# Building a better binder against SigE, one mutation at a time

Our target is the ECF RNA polymerase sigma factor SigE from Muribaculaceae, and the sequence we work with may be just one domain of it.

Target sequence: METKATNSNLIAKCYADNSARVQAYIAARINSYADAENLAQDVWLRLLEYDKPLTAETMVPLIYTIASNLIIDYLRRYYRSRKADDELRRAADETDHSVESRLLASDMAQAEQRRVECLPRQRRIIYVMSRYEEKSVEDIASELSLSFRTVENHLRLGRRDVRQYMSAAIS

Starting binder sequence: GEAERQENIKTQIPFYDEMIKGLTKRPGLPKKKMRQLEKDYASLLELLAEVRGPEAPEFKKQGKVLKKKVKEKRAEFDAAMAQ

A model of the two together, with the target as the first chain:
Amino acid sequence: METKATNSNLIAKCYADNSARVQAYIAARINSYADAENLAQDVWLRLLEYDKPLTAETMVPLIYTIASNLIIDYLRRYYRSRKADDELRRAADETDHSVESRLLASDMAQAEQRRVECLPRQRRIIYVMSRYEEKSVEDIASELSLSFRTVENHLRLGRRDVRQYMSAAIS
Amino acid sequence: GEAERQENIKTQIPFYDEMIKGLTKRPGLPKKKMRQLEKDYASLLELLAEVRGPEAPEFKKQGKVLKKKVKEKRAEFDAAMAQ
């Protein structure tokens, strides 16, 4: 079986379904629209380089993991460049607070996505559909042929798991 | 089946078109990313070679348009690198 041919079909379909949402996710986390477009493109190009089989269930968590890594790398280069200019900006004395806030938010998003990948398979799928695809409990239950209560329980447990992990990672 | 093949073609053509457009906008066009995209595009060419039915001529026409765009963007990349 040709892993790259199968992945290309899934990636193109995922792009059609998610590209605008991924673009918005990245644009909300960096200050440059042109750089956000480039990072969003890099997400899809990185998926094309992926050498393991992809599935519909693993695509969206992987996309946001890649996006977060790219955002963090971008912000670290940006922050490093501003630190290198600190001596020149002593007279200006202004720290870019929004960049530091976005770097922290991106690190936390990366940690969240890493923990989501550890959730049991069905719980992970439901969590991703709610958190990143913004589907209602009703829509999720319908799509997965599950009861409302089952979907709600998975979301409650998944959100609690991720929240507890994030609390420990911060402390 | 044939319906799945046609759906895949409909999905992949605009995806590769957008990727090519994006790559040509970037300063210092990354050679590795362009080559990887061209390699993966080959799977779409295989789908186009096998597509059948009344819509097959239109899909193949769209594929030829995309193929021309890929070649033109590669040529623009090569010319820029020579300067």

Everything I say about structure or binding comes from a prediction model; none of it has been measured in a laboratory.

## Mutant 1: L23Y

We begin near the end of the binder's first helix, with L23Y. The interface with the target after this mutation is predicted to be much less stable, so the starting design remains the incumbent, my word for the best design so far. In the incumbent, L23 lies against the target's Q41. With tyrosine there, the model can't settle on a placement it trusts, so there are no new contacts to read. My inference is size: a bulky aromatic ring with a polar tip may not fit where a leucine did.

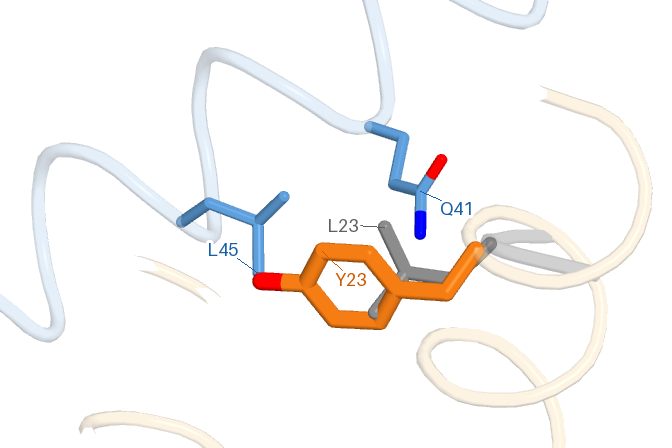
L23Y in close-up, with the old side chain in gray, the new one in orange and the target's Q41 and L45 in blue. Here and below, any dashes link polar atoms that lie close in one sampled model; the text goes by what most predictions agree on, which may be fewer bonds.

## Mutant 2: D40N

Now we move to the binder's second helix, for D40N. Looking at this mutation, the predicted binding verdict is favorable, and N40 is carried forward in a new incumbent. The contact itself hardly changes: D40 sits against the target's L48, and so does N40. What changes is the charge. Asparagine is almost the same size as aspartate but neutral, and a neutral side chain may rest more comfortably beside a greasy leucine. That is an inference, since the contact list looks the same before and after.

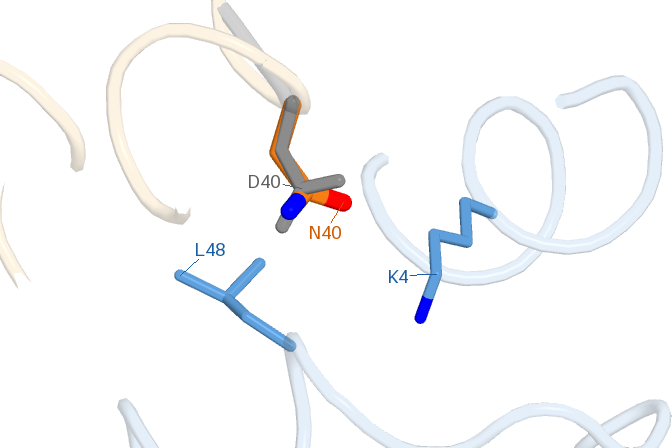
D40N in close-up, the old binder laid onto the new pose, with the target's K4 and L48.

## Mutant 3: E18L

Back on the first helix, we try E18L. Against the target, this mutation makes for a much worse binder by prediction, and the incumbent stays. E18 packs against the target's Y15, and L18 does too, so the contacts alone don't explain such a large drop. You might have expected leucine to enjoy the company of an aromatic ring. A cautious reading is that this position prefers a polar side chain, even with a tyrosine for a neighbor.

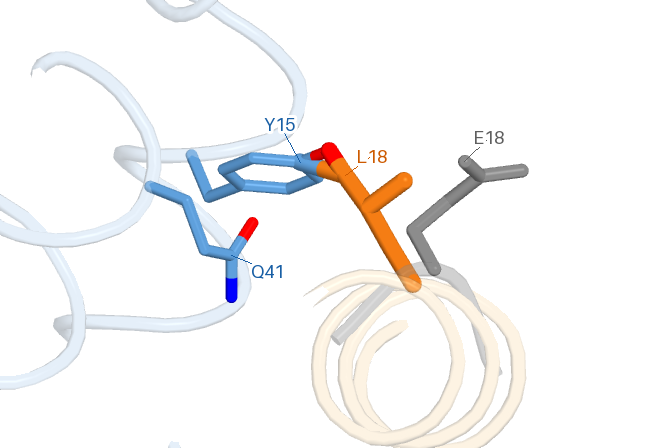
E18L in close-up, with the target's Y15 and Q41.

## Mutant 4: E18Q, L37A and N40Q

This mutant carries three mutations together: E18Q on the first helix, and L37A and N40Q on the second. Following them, predicted binding to the target is strongly reduced, and the incumbent stays. Q18 still packs on the target's Y15, and Q40 still packs on L48. At position 37, leucine makes only slight contact with L48, and alanine makes equally slight contact with L45. Elsewhere, the binder's Q12 loses its hydrogen bond to the target's N9. That loss may contribute, but with three changes at once we can't say which one does the damage.

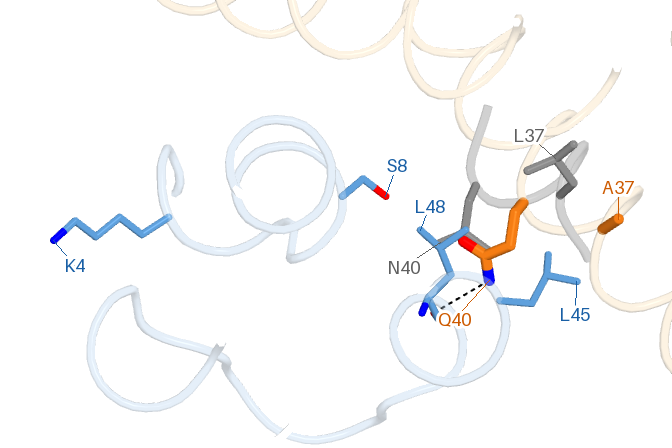
N40Q and L37A in close-up, with the target's K4, S8, L45 and L48.

## Mutant 5: T11Y

We return to a single change, T11Y, toward the start of the first helix. With it in place, the binder is predicted to outbind the incumbent, and Y11 is carried forward. T11 touches the target's A12 and K13. Y11 keeps both and extends to A16, while the binder's E7, one helical turn away, picks up a salt bridge with K13. The likely reason is size: tyrosine simply has more surface to lay across this stretch of the target than threonine does.

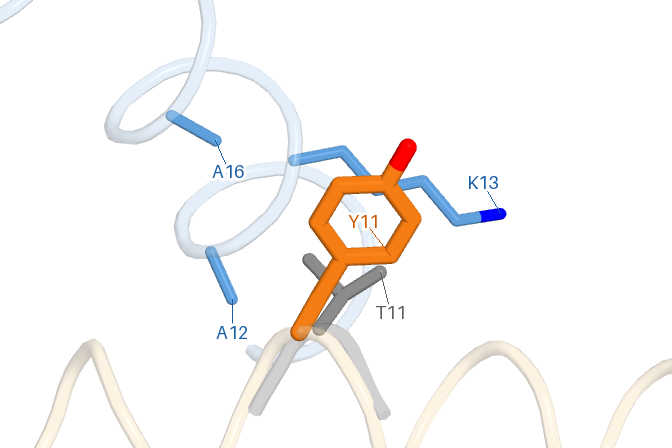
T11Y in close-up, with the target's A12, K13 and A16.

## Mutant 6: E7D

That brings us to E7 itself, and the mutation E7D. The interface with the target is predicted to be about as stable as before, so the incumbent keeps its place. E7 both packs against the target's K13 and forms a salt bridge with it. D7 is shorter and gives up the packing, but it keeps the salt bridge. The negative charge opposite a lysine survives, which may be why so little changes.

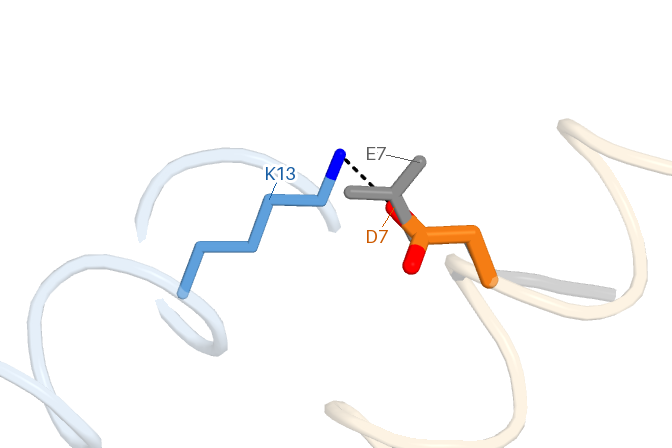
E7D in close-up, with the target's K13.

## Mutant 7: Q12H

Next is Q12H, in the middle of the first helix's contact surface. Looking at this mutation, the predicted verdict is unfavorable, and the incumbent stays. On paper, histidine does well: it keeps the hydrogen bond to the target's N9, keeps its packing on S8, and adds packing on A12. So the contacts don't explain this result, and I would rather leave it open than invent a reason. It is a useful warning that a longer contact list needn't mean a better predicted binder.

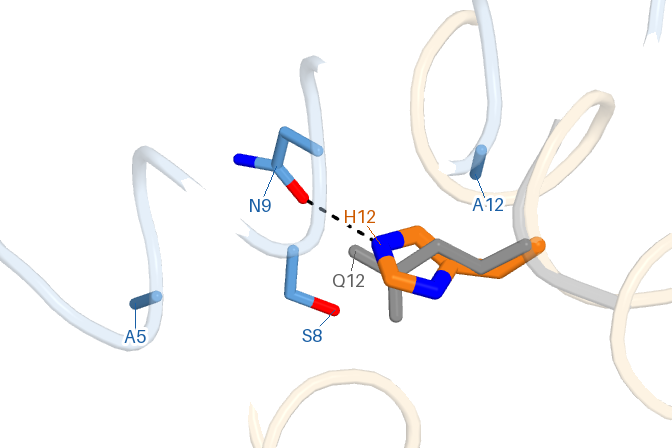
Q12H in close-up, with the target's A5, S8, N9 and A12.

## Mutant 8: L23I

We revisit position 23 with a gentler change, L23I. Against the target, this makes for a worse binder by prediction, though the drop is smaller than the one for tyrosine at the same position. The incumbent stays. L23 packs on the target's Q41, whereas I23 only grazes it. The binder's N8 gains a hydrogen bond to N9, but that evidently doesn't make up the difference. Isoleucine is as greasy as leucine but branches closer to the backbone, so it may not reach as far toward the target.

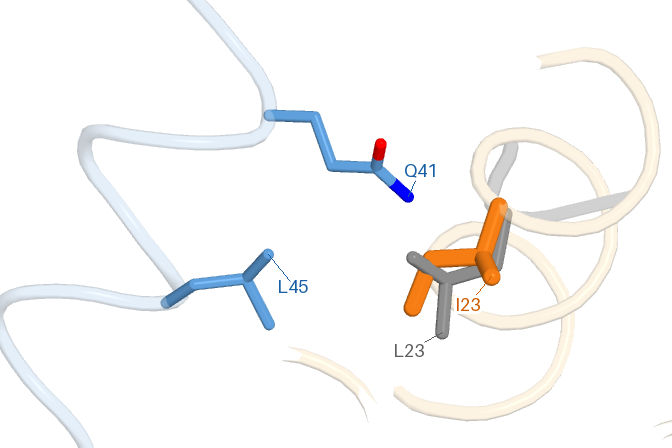
L23I in close-up, with the target's Q41 and L45.

## Mutant 9: N8D, E18Q and N40Q

Three mutations again: N8D and E18Q on the first helix, N40Q on the second. Following them, predicted binding to the target is reduced, and the incumbent stays. Yet the contacts look richer. D8 keeps its packing on the target's N9 and adds a hydrogen bond to it. Q18 packs on Y15 as E18 does. Q40 stays against L48 and gains a hydrogen bond to S8. Nothing here accounts for the result, and the three changes can't be separated yet. Keep N8D and E18Q in mind.

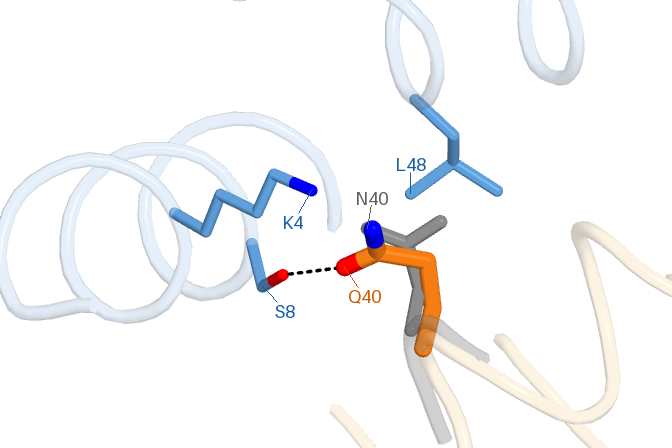
N40Q in close-up, with the target's K4, S8 and L48.

## Mutant 10: Y11T, N40P and Y41L

This mutant undoes an earlier step with Y11T, and adds N40P and Y41L on the second helix. With all three in place, the binder is predicted to match the incumbent, which therefore stays. T11 loses contact with the target's A16, and E7 loses its salt bridge with K13. P40 still packs on L48, and the binder's position 41 has no steady contact with the target either way. Meanwhile N8 gains a hydrogen bond to N9, and the hydrogen bond from Q12 moves from N9 to S8. Gains and losses may be cancelling out, but we can't tell which mutation supplies which.

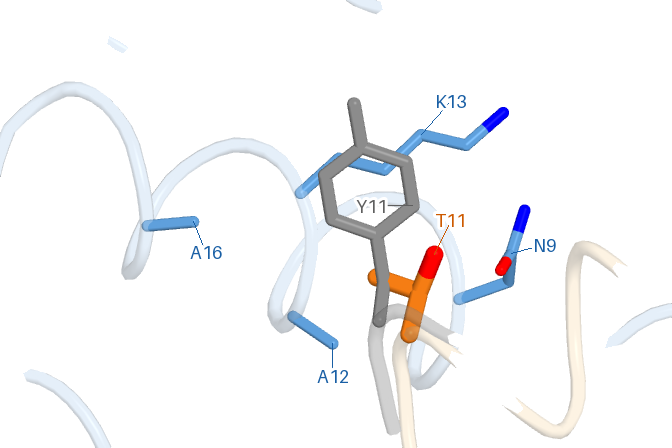
Y11T in close-up, with the target's N9, A12, K13 and A16.

## Mutant 11: R26L

Now to the loop between the two helices, and R26L. The interface with the target after this mutation is predicted to be far less stable, and the incumbent stays. R26 is a busy residue. Its side chain hydrogen-bonds to the backbone of the target's N38 and to Q41, packs on N38, and forms a salt bridge with D42. L26 keeps only a faint touch on N38. The inference is straightforward: leucine has neither the charge to pair with D42 nor the polarity for the hydrogen bonds.

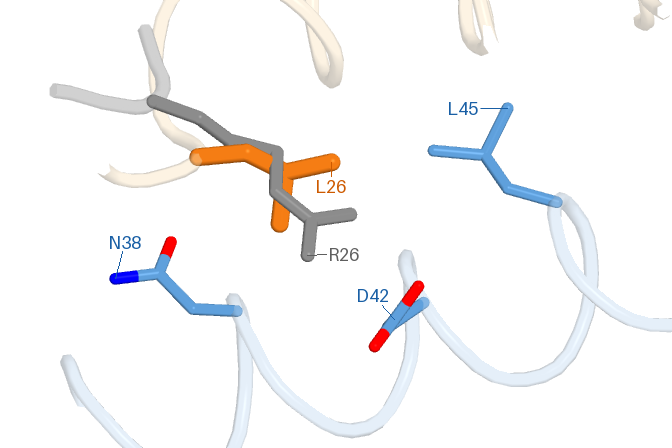
R26L in close-up, the old binder laid onto the new pose, with the target's N38, D42 and L45.

## Mutant 12: F15V

F15V takes us to the center of the first helix. Looking at this mutation, the predicted verdict is strongly unfavorable, and the incumbent stays. F15 touches five target residues: I11, A12, Y15, W44 and L48. With valine, the model no longer offers a placement it trusts, so we can't list what remains. Valine is greasy too, but it is much smaller and has no ring, so it probably can't fill the space among those five neighbors.

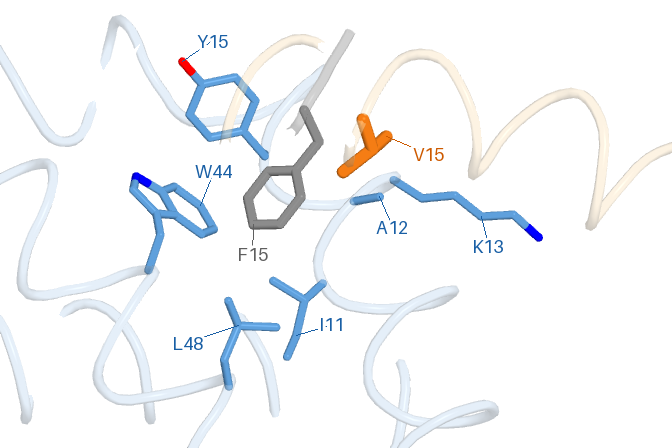
F15V in close-up, the variant laid onto the earlier design's pose, with the target's I11, A12, K13, Y15, W44 and L48.

## Mutant 13: N8D, D17M and E18Q

Here N8D and E18Q return, this time with D17M, all on the first helix. Against the target, the trio makes for a better binder by prediction, and all three are carried forward. D8 packs on the target's N9, hydrogen-bonds to it, and forms a salt bridge with K13, while E7 gives up its own salt bridge there. Q18 still packs on Y15, and M17, like D17, has no steady contact. The new negative charge near K13 may help, but the credit belongs to the group. Compared with mutant 9, D17M has replaced N40Q, so either D17M helps, N40Q hurts, or both.

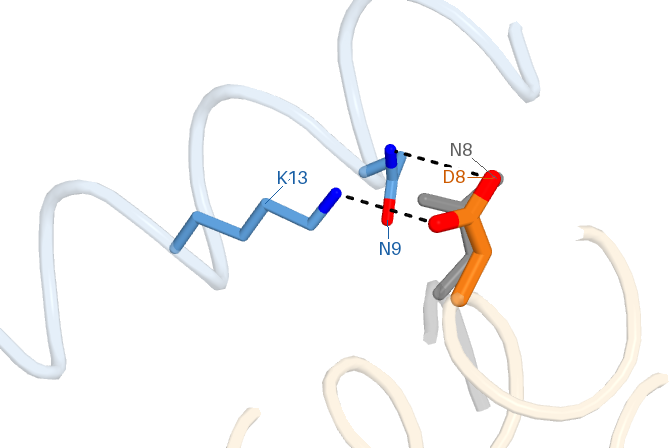
N8D in close-up, with the target's N9 and K13.

## Mutant 14: Y11F, Y16K and K33V

Three more together: Y11F and Y16K on the first helix, K33V on the second. Following them, predicted binding to the target is strongly reduced, and the incumbent stays. Before the change, Y11 packs on the target's K13 and A16, Y16 hydrogen-bonds to S8 and packs on L48, and K33 forms a salt bridge with D42. Afterward the model gives no dependable pose. Valine can't form that salt bridge, which is one plausible cost, but the three effects remain tangled.

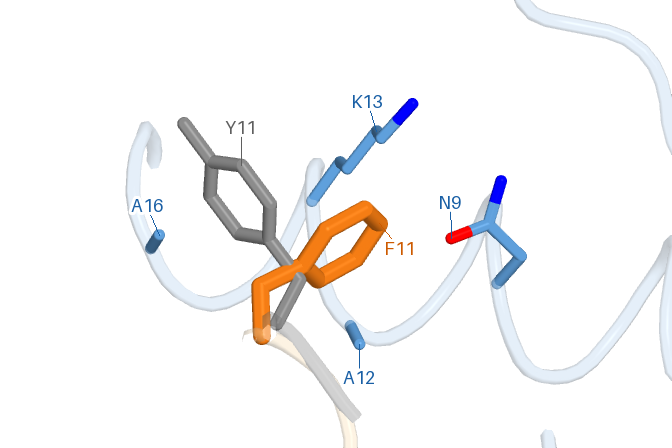
Y11F in close-up, the variant laid onto the earlier design's pose, with the target's N9, A12, K13 and A16.

## Mutant 15: Q12Y

Finally, position 12 again, with Q12Y. With this mutation in place, the binder is predicted to underperform the incumbent, which stays. Q12 hydrogen-bonds to the target's S8 and packs on S8, N9 and A12. Y12 hydrogen-bonds to N9 instead and loses S8, while the neighboring D8 loses both its hydrogen bond to N9 and its packing there. Tyrosine's bulk may be crowding D8 out. A new hydrogen bond from the binder's Q36 to E49 doesn't rescue the prediction.

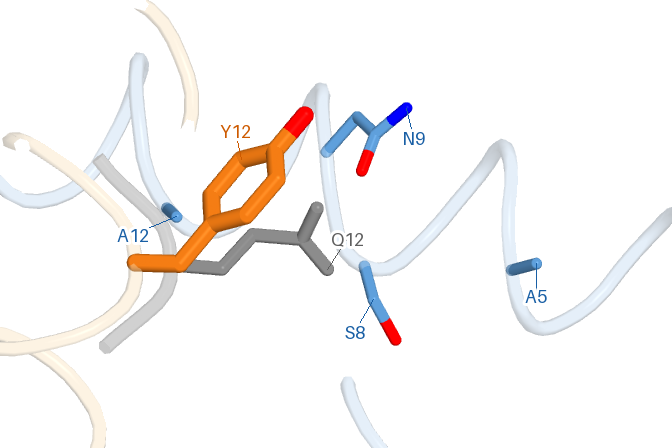
Q12Y in close-up, with the target's A5, S8, N9 and A12.

## Where we end up

The overall best is therefore mutant 13, which carries N8D, T11Y, D17M, E18Q and D40N. It is predicted to bind far better than the starting design.

Final binder sequence: GEAERQEDIKYQIPFYMQMIKGLTKRPGLPKKKMRQLEKNYASLLELLAEVRGPEAPEFKKQGKVLKKKVKEKRAEFDAAMAQ

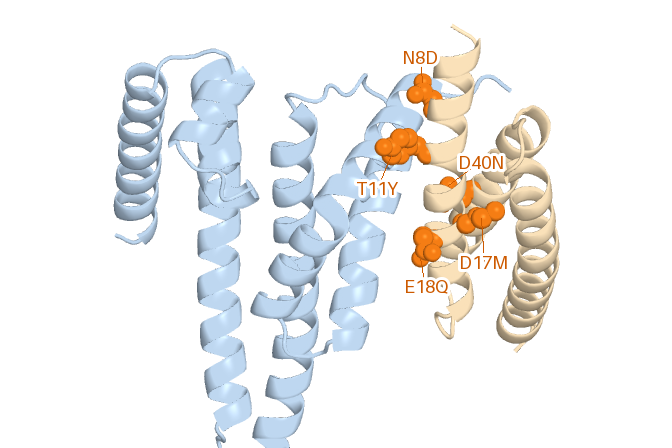
The whole final complex, with the target in pale blue, the binder in pale orange, and the side chains that differ from the start as orange spheres.

## What this target wants from a binder

The predictions favor a first helix with a greasy center and polar flanks. At the center is F15, set among the target's I11, A12, Y15, W44 and L48; shrinking it to valine is predicted to be very costly. L23 should stay leucine, since both tyrosine and isoleucine fare worse. Q12 should stay glutamine, since histidine and tyrosine both lose ground, even though the contacts don't fully say why.

Around the target's K13, the predictions favor negative charge, from E7 or D8, and a broad side chain at position 11. Tyrosine helps there when tested alone, although a combination that returns to threonine breaks even. At position 18, avoid leucine. Glutamine appears in the best design, but also in two weaker combinations, so its own contribution is unsettled.

Near the target's D42, keep positive charge. R26 is the clearest case, because leucine there is predicted to be very damaging. K33 pairs with D42 too, but its loss was tested only alongside other changes. At position 40, neutral asparagine beats aspartate, while glutamine appears only in combinations that do worse.

Above all, be wary of trading a well-placed side chain for a merely bigger or greasier one, and don't judge a mutation by its number of contacts alone.